The target is a bacterial protein of the DUF4315 family, possibly just one domain of it. The site is a mostly helical surface rich in leucine, isoleucine and methionine, with charged residues and loops around it. Every structure and binding outcome here comes from computational prediction, and none has been measured.

Target sequence: MNPRLEKLRQEREKLAEKLASLTARLKALDEQILKLENTDIVGIVRENGLTIEQLAALMAMLEKRPTAALPDEYRKTEEFMDEE

Starting design, a 94-residue minibinder: SRAERDLLSEIIRILTAFIIIKFRHPHVSSTEYVLNLVSAAMDILREMLAGELRNQARQVLAILDEYATALRNGELSEEFVDDIARRLEETEAQ

Backbone model:
Amino acid sequence: MNPRLEKLRQEREKLAEKLASLTARLKALDEQILKLENTDIVGIVRENGLTIEQLAALMAMLEKRPTAALPDEYRKTEEFMDEE
Amino acid sequence: SRAERDLLSEIIRILTAFIIIKFRHPHVSSTEYVLNLVSAAMDILREMLAGELRNQARQVLAILDEYATALRNGELSEEFVDDIARRLEETEAQ
């Protein structure tokens, strides 16, 4: 066994473990950020006196007017407000 | 009419929320989506110009035109958005 090859493989393994750990931490942070953003958005909706029913009804009326080719991912605000 | 007054109030409230959300969380909705929402609301408000709510509808139309222009040009600031939201709230209170 080449000692240099074995050392490089061990270094790669340690980097892969660190990358996996950092990736997991980023995912957890993304989830926490989403939760806080959703809480702030719900607060803004409530501060303006909107109920979920009023919002859904008005959005349905406004969406009947032409909205050029919006991809579904651009409706995240509506998607969030429809979540219970 | 009461139905028109309720609709005007609901339009003001939803647009105020979307305007604040667009500034605080710009990735949640696209500029195009918000501009289309504002445009649709302005079309409804123009229909109110023939009725008893014409003065309020006219005021909201002017505010939304200012907002849409600034959003289109990428010229939003906290001070500007706070002013737009305050003016919309004041118009609703009339």

I mark target residues as such; all others are the binder's. At the start, binder helix 1 lays I14 against target L55, L58 and M59, and I21 against target I41 and I44, while R24 forms a salt bridge with target D40. From helix 2, L37 meets target M59 and L62, and E47 pairs with target R65. Each step modifies the running best, initially this design.

## Step 1: R13D

Predicted affinity following R13D turns out lower. R13 rests on target N48 and L50 and hydrogen-bonds to the backbone of target G49. The variant has no reliable pose to inspect, but a short, charged aspartate probably makes a poor neighbour for that leucine. R13 stays.

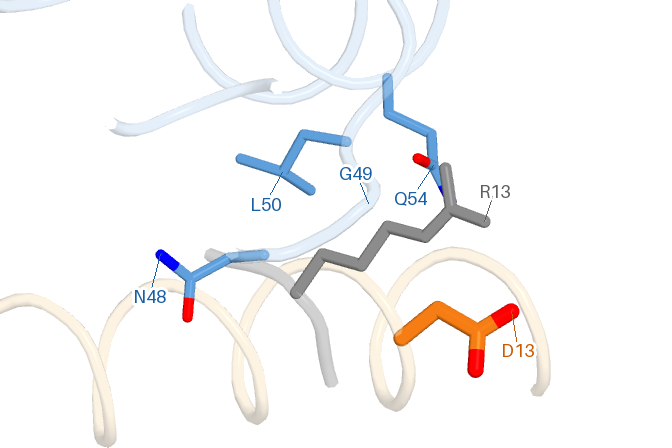
R13D near target N48, G49, L50 and Q54, with the old side chain gray, the new one orange and target residues blue. Only one of the repeated predictions is pictured each time, with dashes for its possible hydrogen bonds; the text follows the consensus of the predictions, so the two can differ.

## Step 2: S29F

Incorporating S29F is predicted to boost affinity. Neither side chain at this loop position holds a steady contact with the target. Elsewhere, Y33 picks up target E63 and N36 leaves target T67, which doesn't clearly explain the gain. S29F is carried forward.

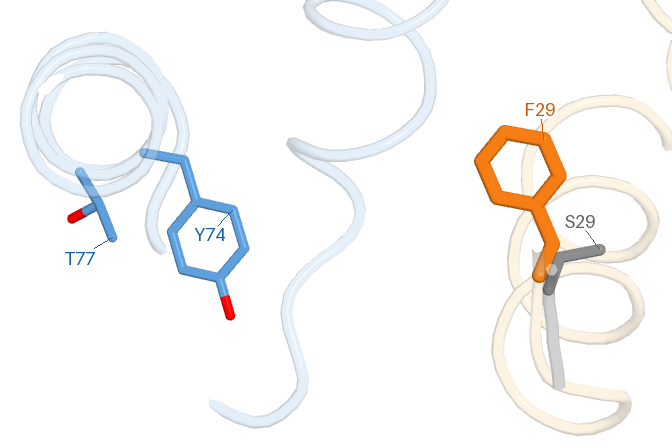
S29F, shown with target Y74 and T77.

## Step 3: D43F

D43F against the running best is a tie in modelled binding. The aspartate only grazes target R65, whereas phenylalanine lies against it. The added contact brings no evident benefit, so D43 remains.

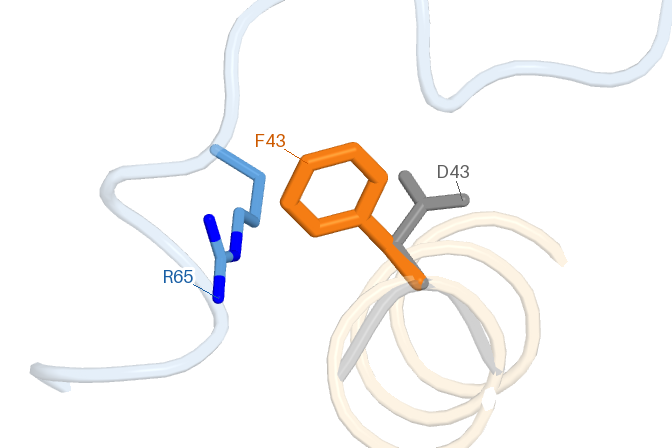
D43F beside target R65, with the old binder laid onto the new pose.

## Step 4: A40E

Following A40E, the binder is expected to bind far less tightly. Alanine fits against target L62 and R65. Glutamate keeps only the leucine contact, and I14 loses its own contact with that leucine. A larger, charged group likely fits badly in this hydrophobic spot, and the substitution is dropped.

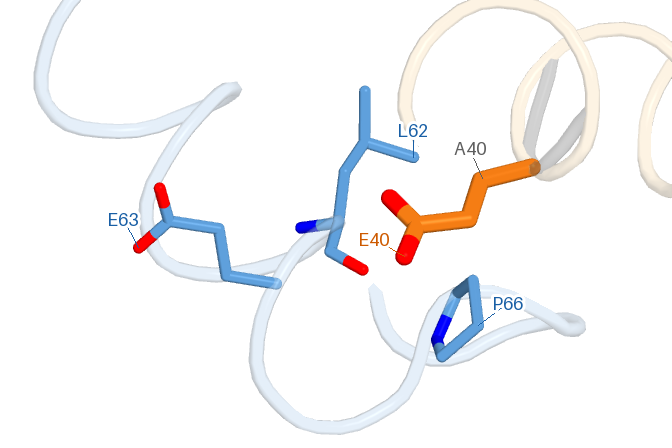
A40E with target L62, E63 and P66, the old binder overlaid on the new pose.

## Step 5: I14G

If we introduce I14G, what we see is tighter predicted binding. Isoleucine touches target L55, L58, M59 and L62, while glycine merely brushes target L50, L55 and L58. However, F18 now reaches target L55, and F29 and Y33 reach target M59, although E10 slips off target L58. Removing bulk may let the surrounding aromatic rings settle onto the target. I14G joins the running best.

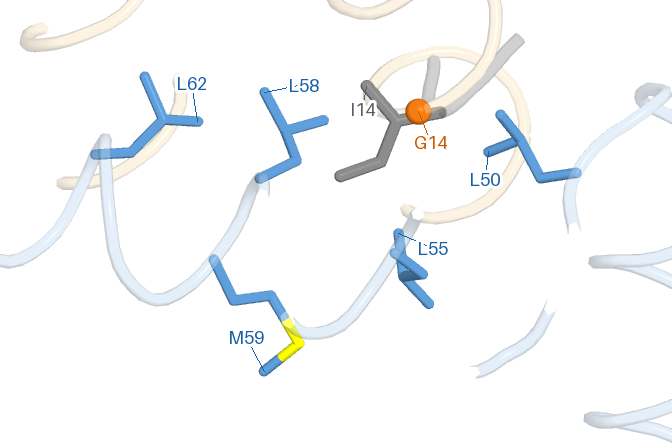
I14G among target L50, L55, L58, M59 and L62.

## Step 6: I21Y and S39A

Computed affinity following I21Y and S39A turns out much lower. I21 sits on target I41 and I44, S39 has no stable contact, and the variant cannot be placed with confidence. Crowding by tyrosine is the likelier cause, though the pair doesn't isolate it. Neither is kept.

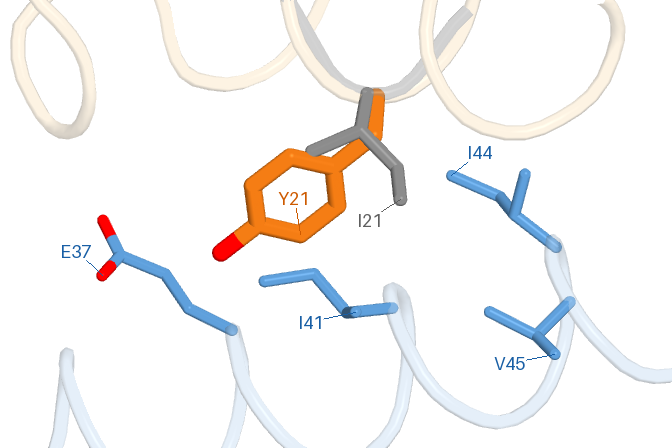
I21Y near target E37, I41, I44 and V45, with the variant laid onto the earlier pose.

## Step 7: Y33D and N36D

Incorporating Y33D and N36D is predicted to reduce affinity. Y33 lies against target M59 and E63 and hydrogen-bonds to the latter. Neither aspartate engages the target, and the pose moves. Losing the ring and adding negative charge near a glutamate could both contribute. The running best stands.

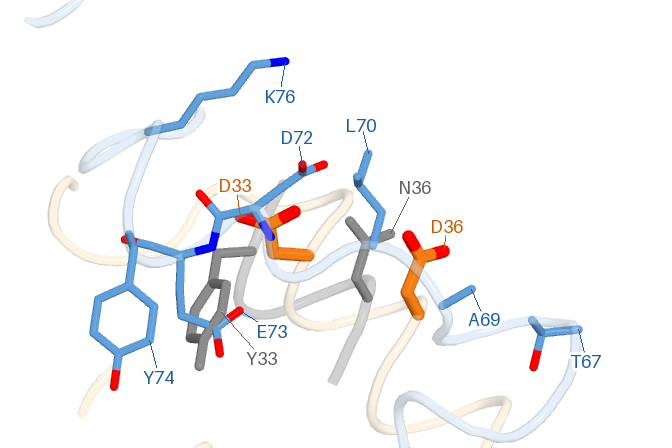
Y33D and N36D with nearby target residues, including T67, L70, D72 and E73.

## Step 8: A40G

A40G versus the running best comes out about even in predicted binding. Glycine only skims target L62 and K64, and the binder shifts. I44 loses target R65, while N36 and S39 find target K64 and L37 finds target E63. These changes may offset one another, and A40 is retained.

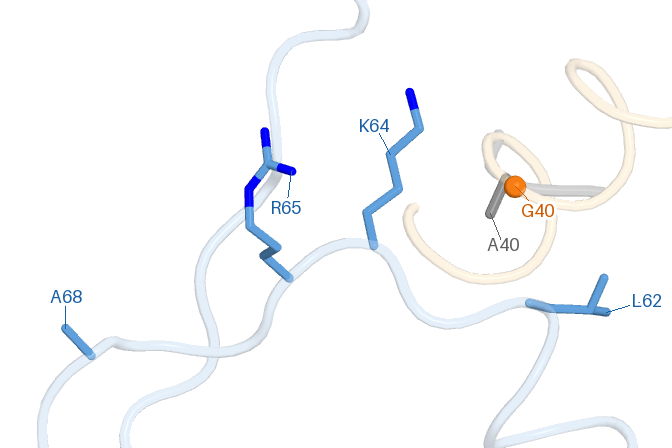
A40G beside target L62, K64, R65 and A68.

## Step 9: N36S and A40G

Following N36S and A40G, the binder is expected to bind about as tightly as the running best. S36 gains a glancing contact with target L62, and G40 has a lighter hold than alanine on target L62 and R65. The methyl at position 40 again looks dispensable. Neither substitution is adopted.

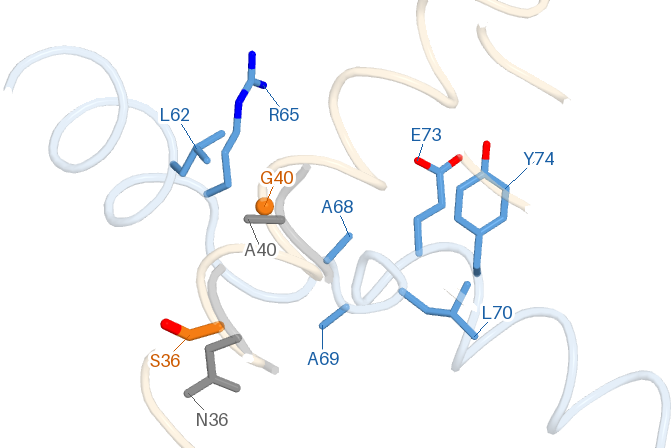
N36S and A40G with surrounding target residues, including L62, R65 and A68.

## Step 10: G14S and F29N

If we introduce G14S and F29N, we see far looser modelled binding. S14 meets target L58, but N29 lacks the phenylalanine's contact with target M59. The pose changes and A41 loses target L62. A hydroxyl among leucines, the missing ring, or both could be responsible. G14 and F29 stay.

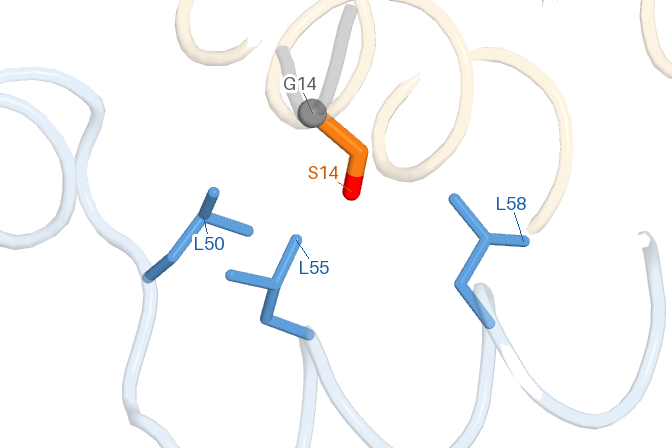
G14S facing target L50, L55 and L58.

## Step 11: E32D

Predicted affinity following E32D is essentially unchanged. The pose moves, but neither acid makes a lasting target contact here, which may be why shortening the side chain matters little. E32 is kept.

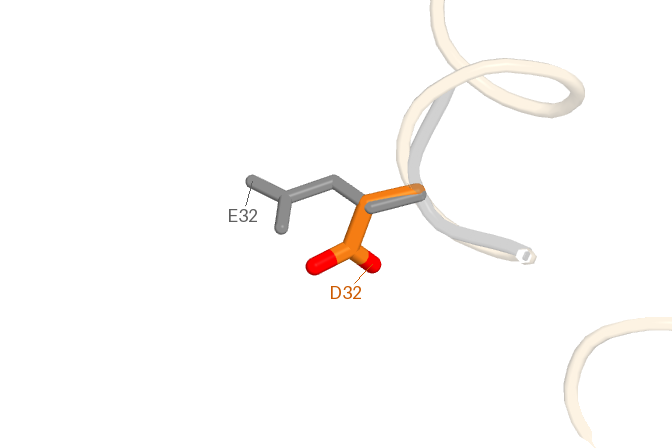
E32D, with the old binder laid onto the new pose and no target residue close enough to draw.

## Step 12: E10F and F18I

Incorporating E10F and F18I is predicted to raise affinity. Where E10 hardly reaches target L58, F10 nestles against target L50, Q54, A57 and L58 in a shifted pose. I18 keeps the contacts F18 has with target L55 and M59. Covering a largely nonpolar patch with a ring is a plausible explanation, but neither substitution is tested alone. Both are carried forward.

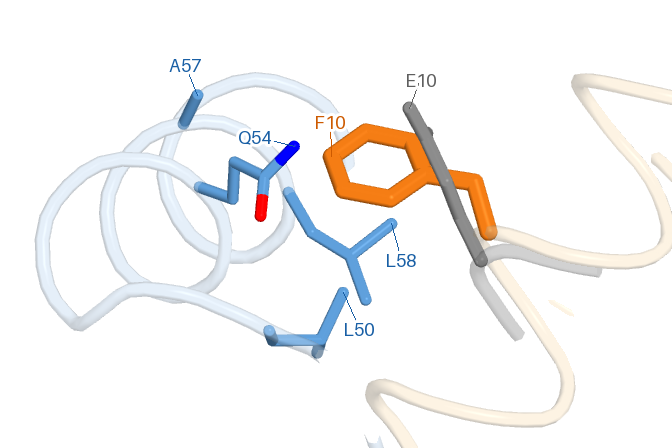
E10F against target L50, Q54, A57 and L58.

## Step 13: A17S

Between A17S and the running best, computed binding is a draw. Position 17 trades target N48 for target V45, and I18 loses target M59. A small polar group seems tolerated without helping, so alanine stays.

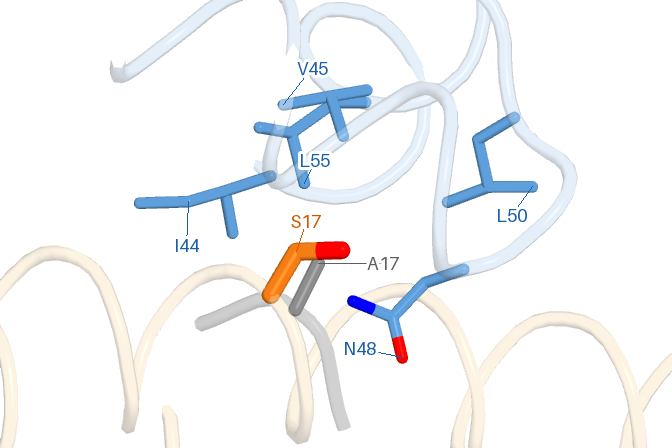
A17S among target I44, V45, N48, L50 and L55.

## Step 14: N36E

Following N36E, the binder is expected to hold the target about as tightly as before. Asparagine grazes target T67, and glutamate grazes target T67 and L70. Such a peripheral position apparently accepts a negative charge, hinting that Y33D matters more in step 7. N36 remains.

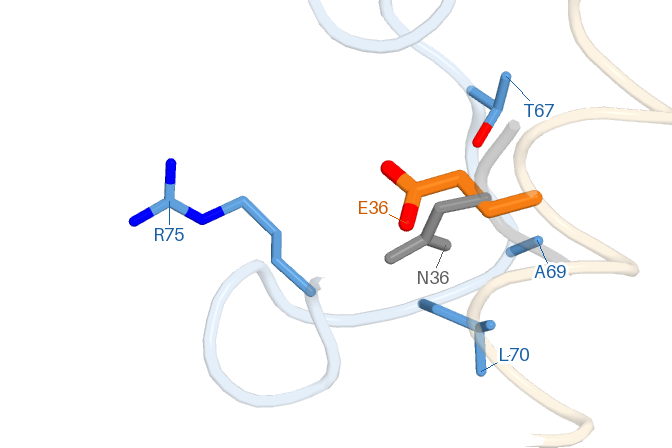
N36E near target T67, A69, L70 and R75.

## Step 15: L7Y and Y33L

If we introduce L7Y and Y33L, predicted binding holds steady. Y7 rests on target M61 just as leucine does. L33 still touches target E63 but gives up the hydrogen bond and target M59. L37 takes up that methionine, perhaps compensating, while F10 loses target A57. The pair is set aside.

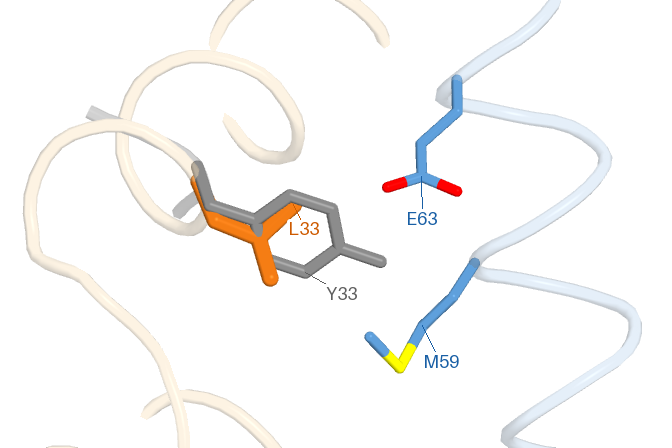
Y33L beside target M59 and E63.

## Step 16: T16N and T31N

Modelled affinity following T16N and T31N turns out about the same. Position 16 exchanges packing against target N48 for a hydrogen bond to it, seemingly an even trade. Position 31 has no steady contact either way. Both threonines stay.

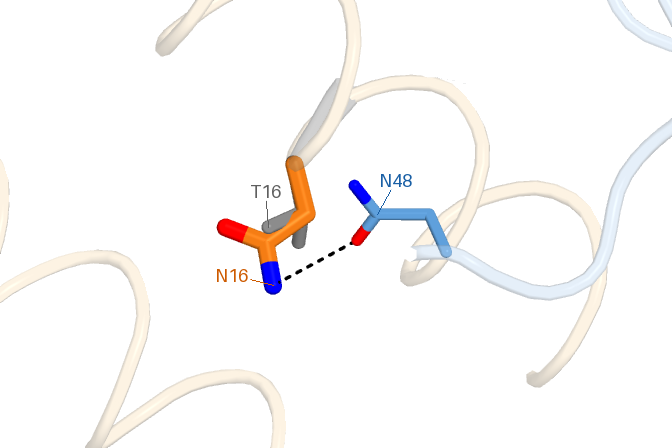
T16N next to target N48.

## Step 17: R13L and Y33H

Incorporating R13L and Y33H is not expected to alter affinity appreciably. Leucine preserves arginine's contact with target L50, which, alongside step 1, suggests that position 13 needs nonpolar reach more than positive charge. H33 keeps the hydrogen bond to target E63 but loses target M59, and L37 gains contact with both. The running best is unchanged.

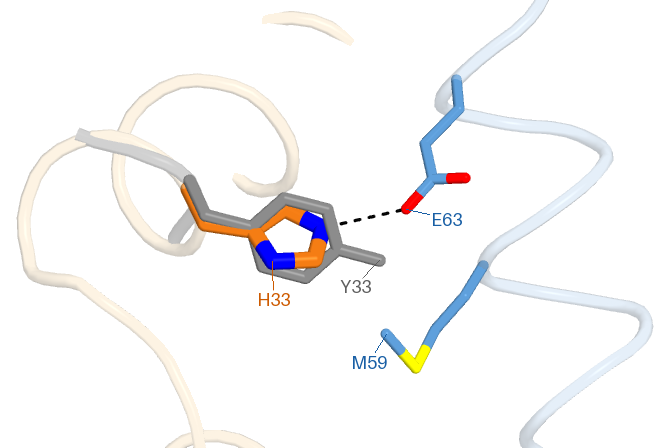
Y33H with target M59 and E63.

## Step 18: A17T and T31K

A17T with T31K ties the running best in predicted binding. T17 reaches target I44, V45 and L55 in place of target N48, but I18 loses target M59, possibly cancelling any gain. K31 finds no stable partner on the target. Neither is kept.

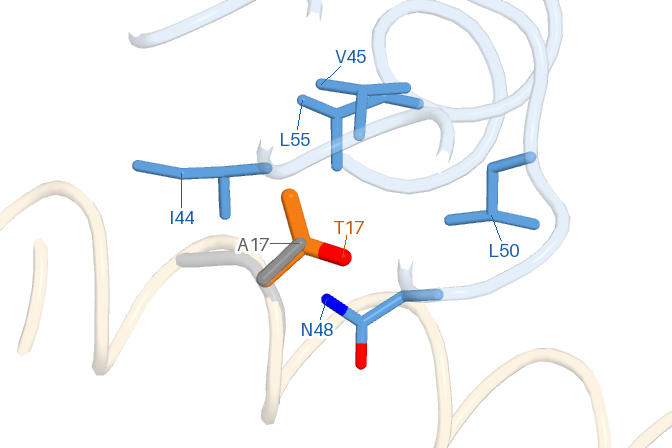
A17T among target I44, V45, N48, L50 and L55, the old binder overlaid on the new pose.

## What this target wants

The overall best is the design from step 12, carrying E10F, I14G, F18I and S29F. It is predicted to bind far better than the start, with a confidently modelled interface.

Final sequence: SRAERDLLSFIIRGLTAIIIIKFRHPHVFSTEYVLNLVSAAMDILREMLAGELRNQARQVLAILDEYATALRNGELSEEFVDDIARRLEETEAQ

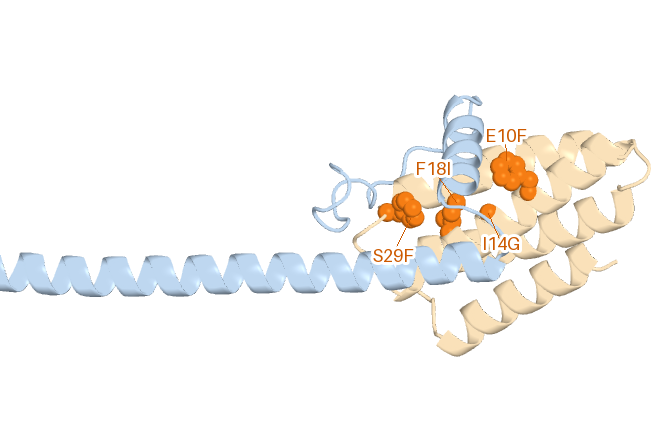
The final complex, with the target pale blue, the binder pale orange and side chains that differ from the start as orange spheres.

The predictions favor hydrophobic cover for the target's leucines and methionines: F10 on target L50 and L58, I18 on target L55 and M59, F29 and Y33 on target M59, L7 on target M61, and L37 on target L62. They also favor leaving room, with glycine preferred over isoleucine at position 14, and alanine or glycine at 40. Position 13 appears to accept arginine or leucine, 17 takes several small residues, and 33 tolerates leucine or histidine in the pairs tried.

Polar contacts frame this core: R24 and H25 with target D40, H27 with target E37, and E47 with target R65. None of these is varied, so their importance is inferred from the structure alone.

The predictions argue against aspartate at 13 and glutamate at 40. On the weaker evidence of paired substitutions, they also discourage aspartate at 33, serine at 14 combined with asparagine at 29, and tyrosine at 21, where isoleucine fits against target I41 and I44.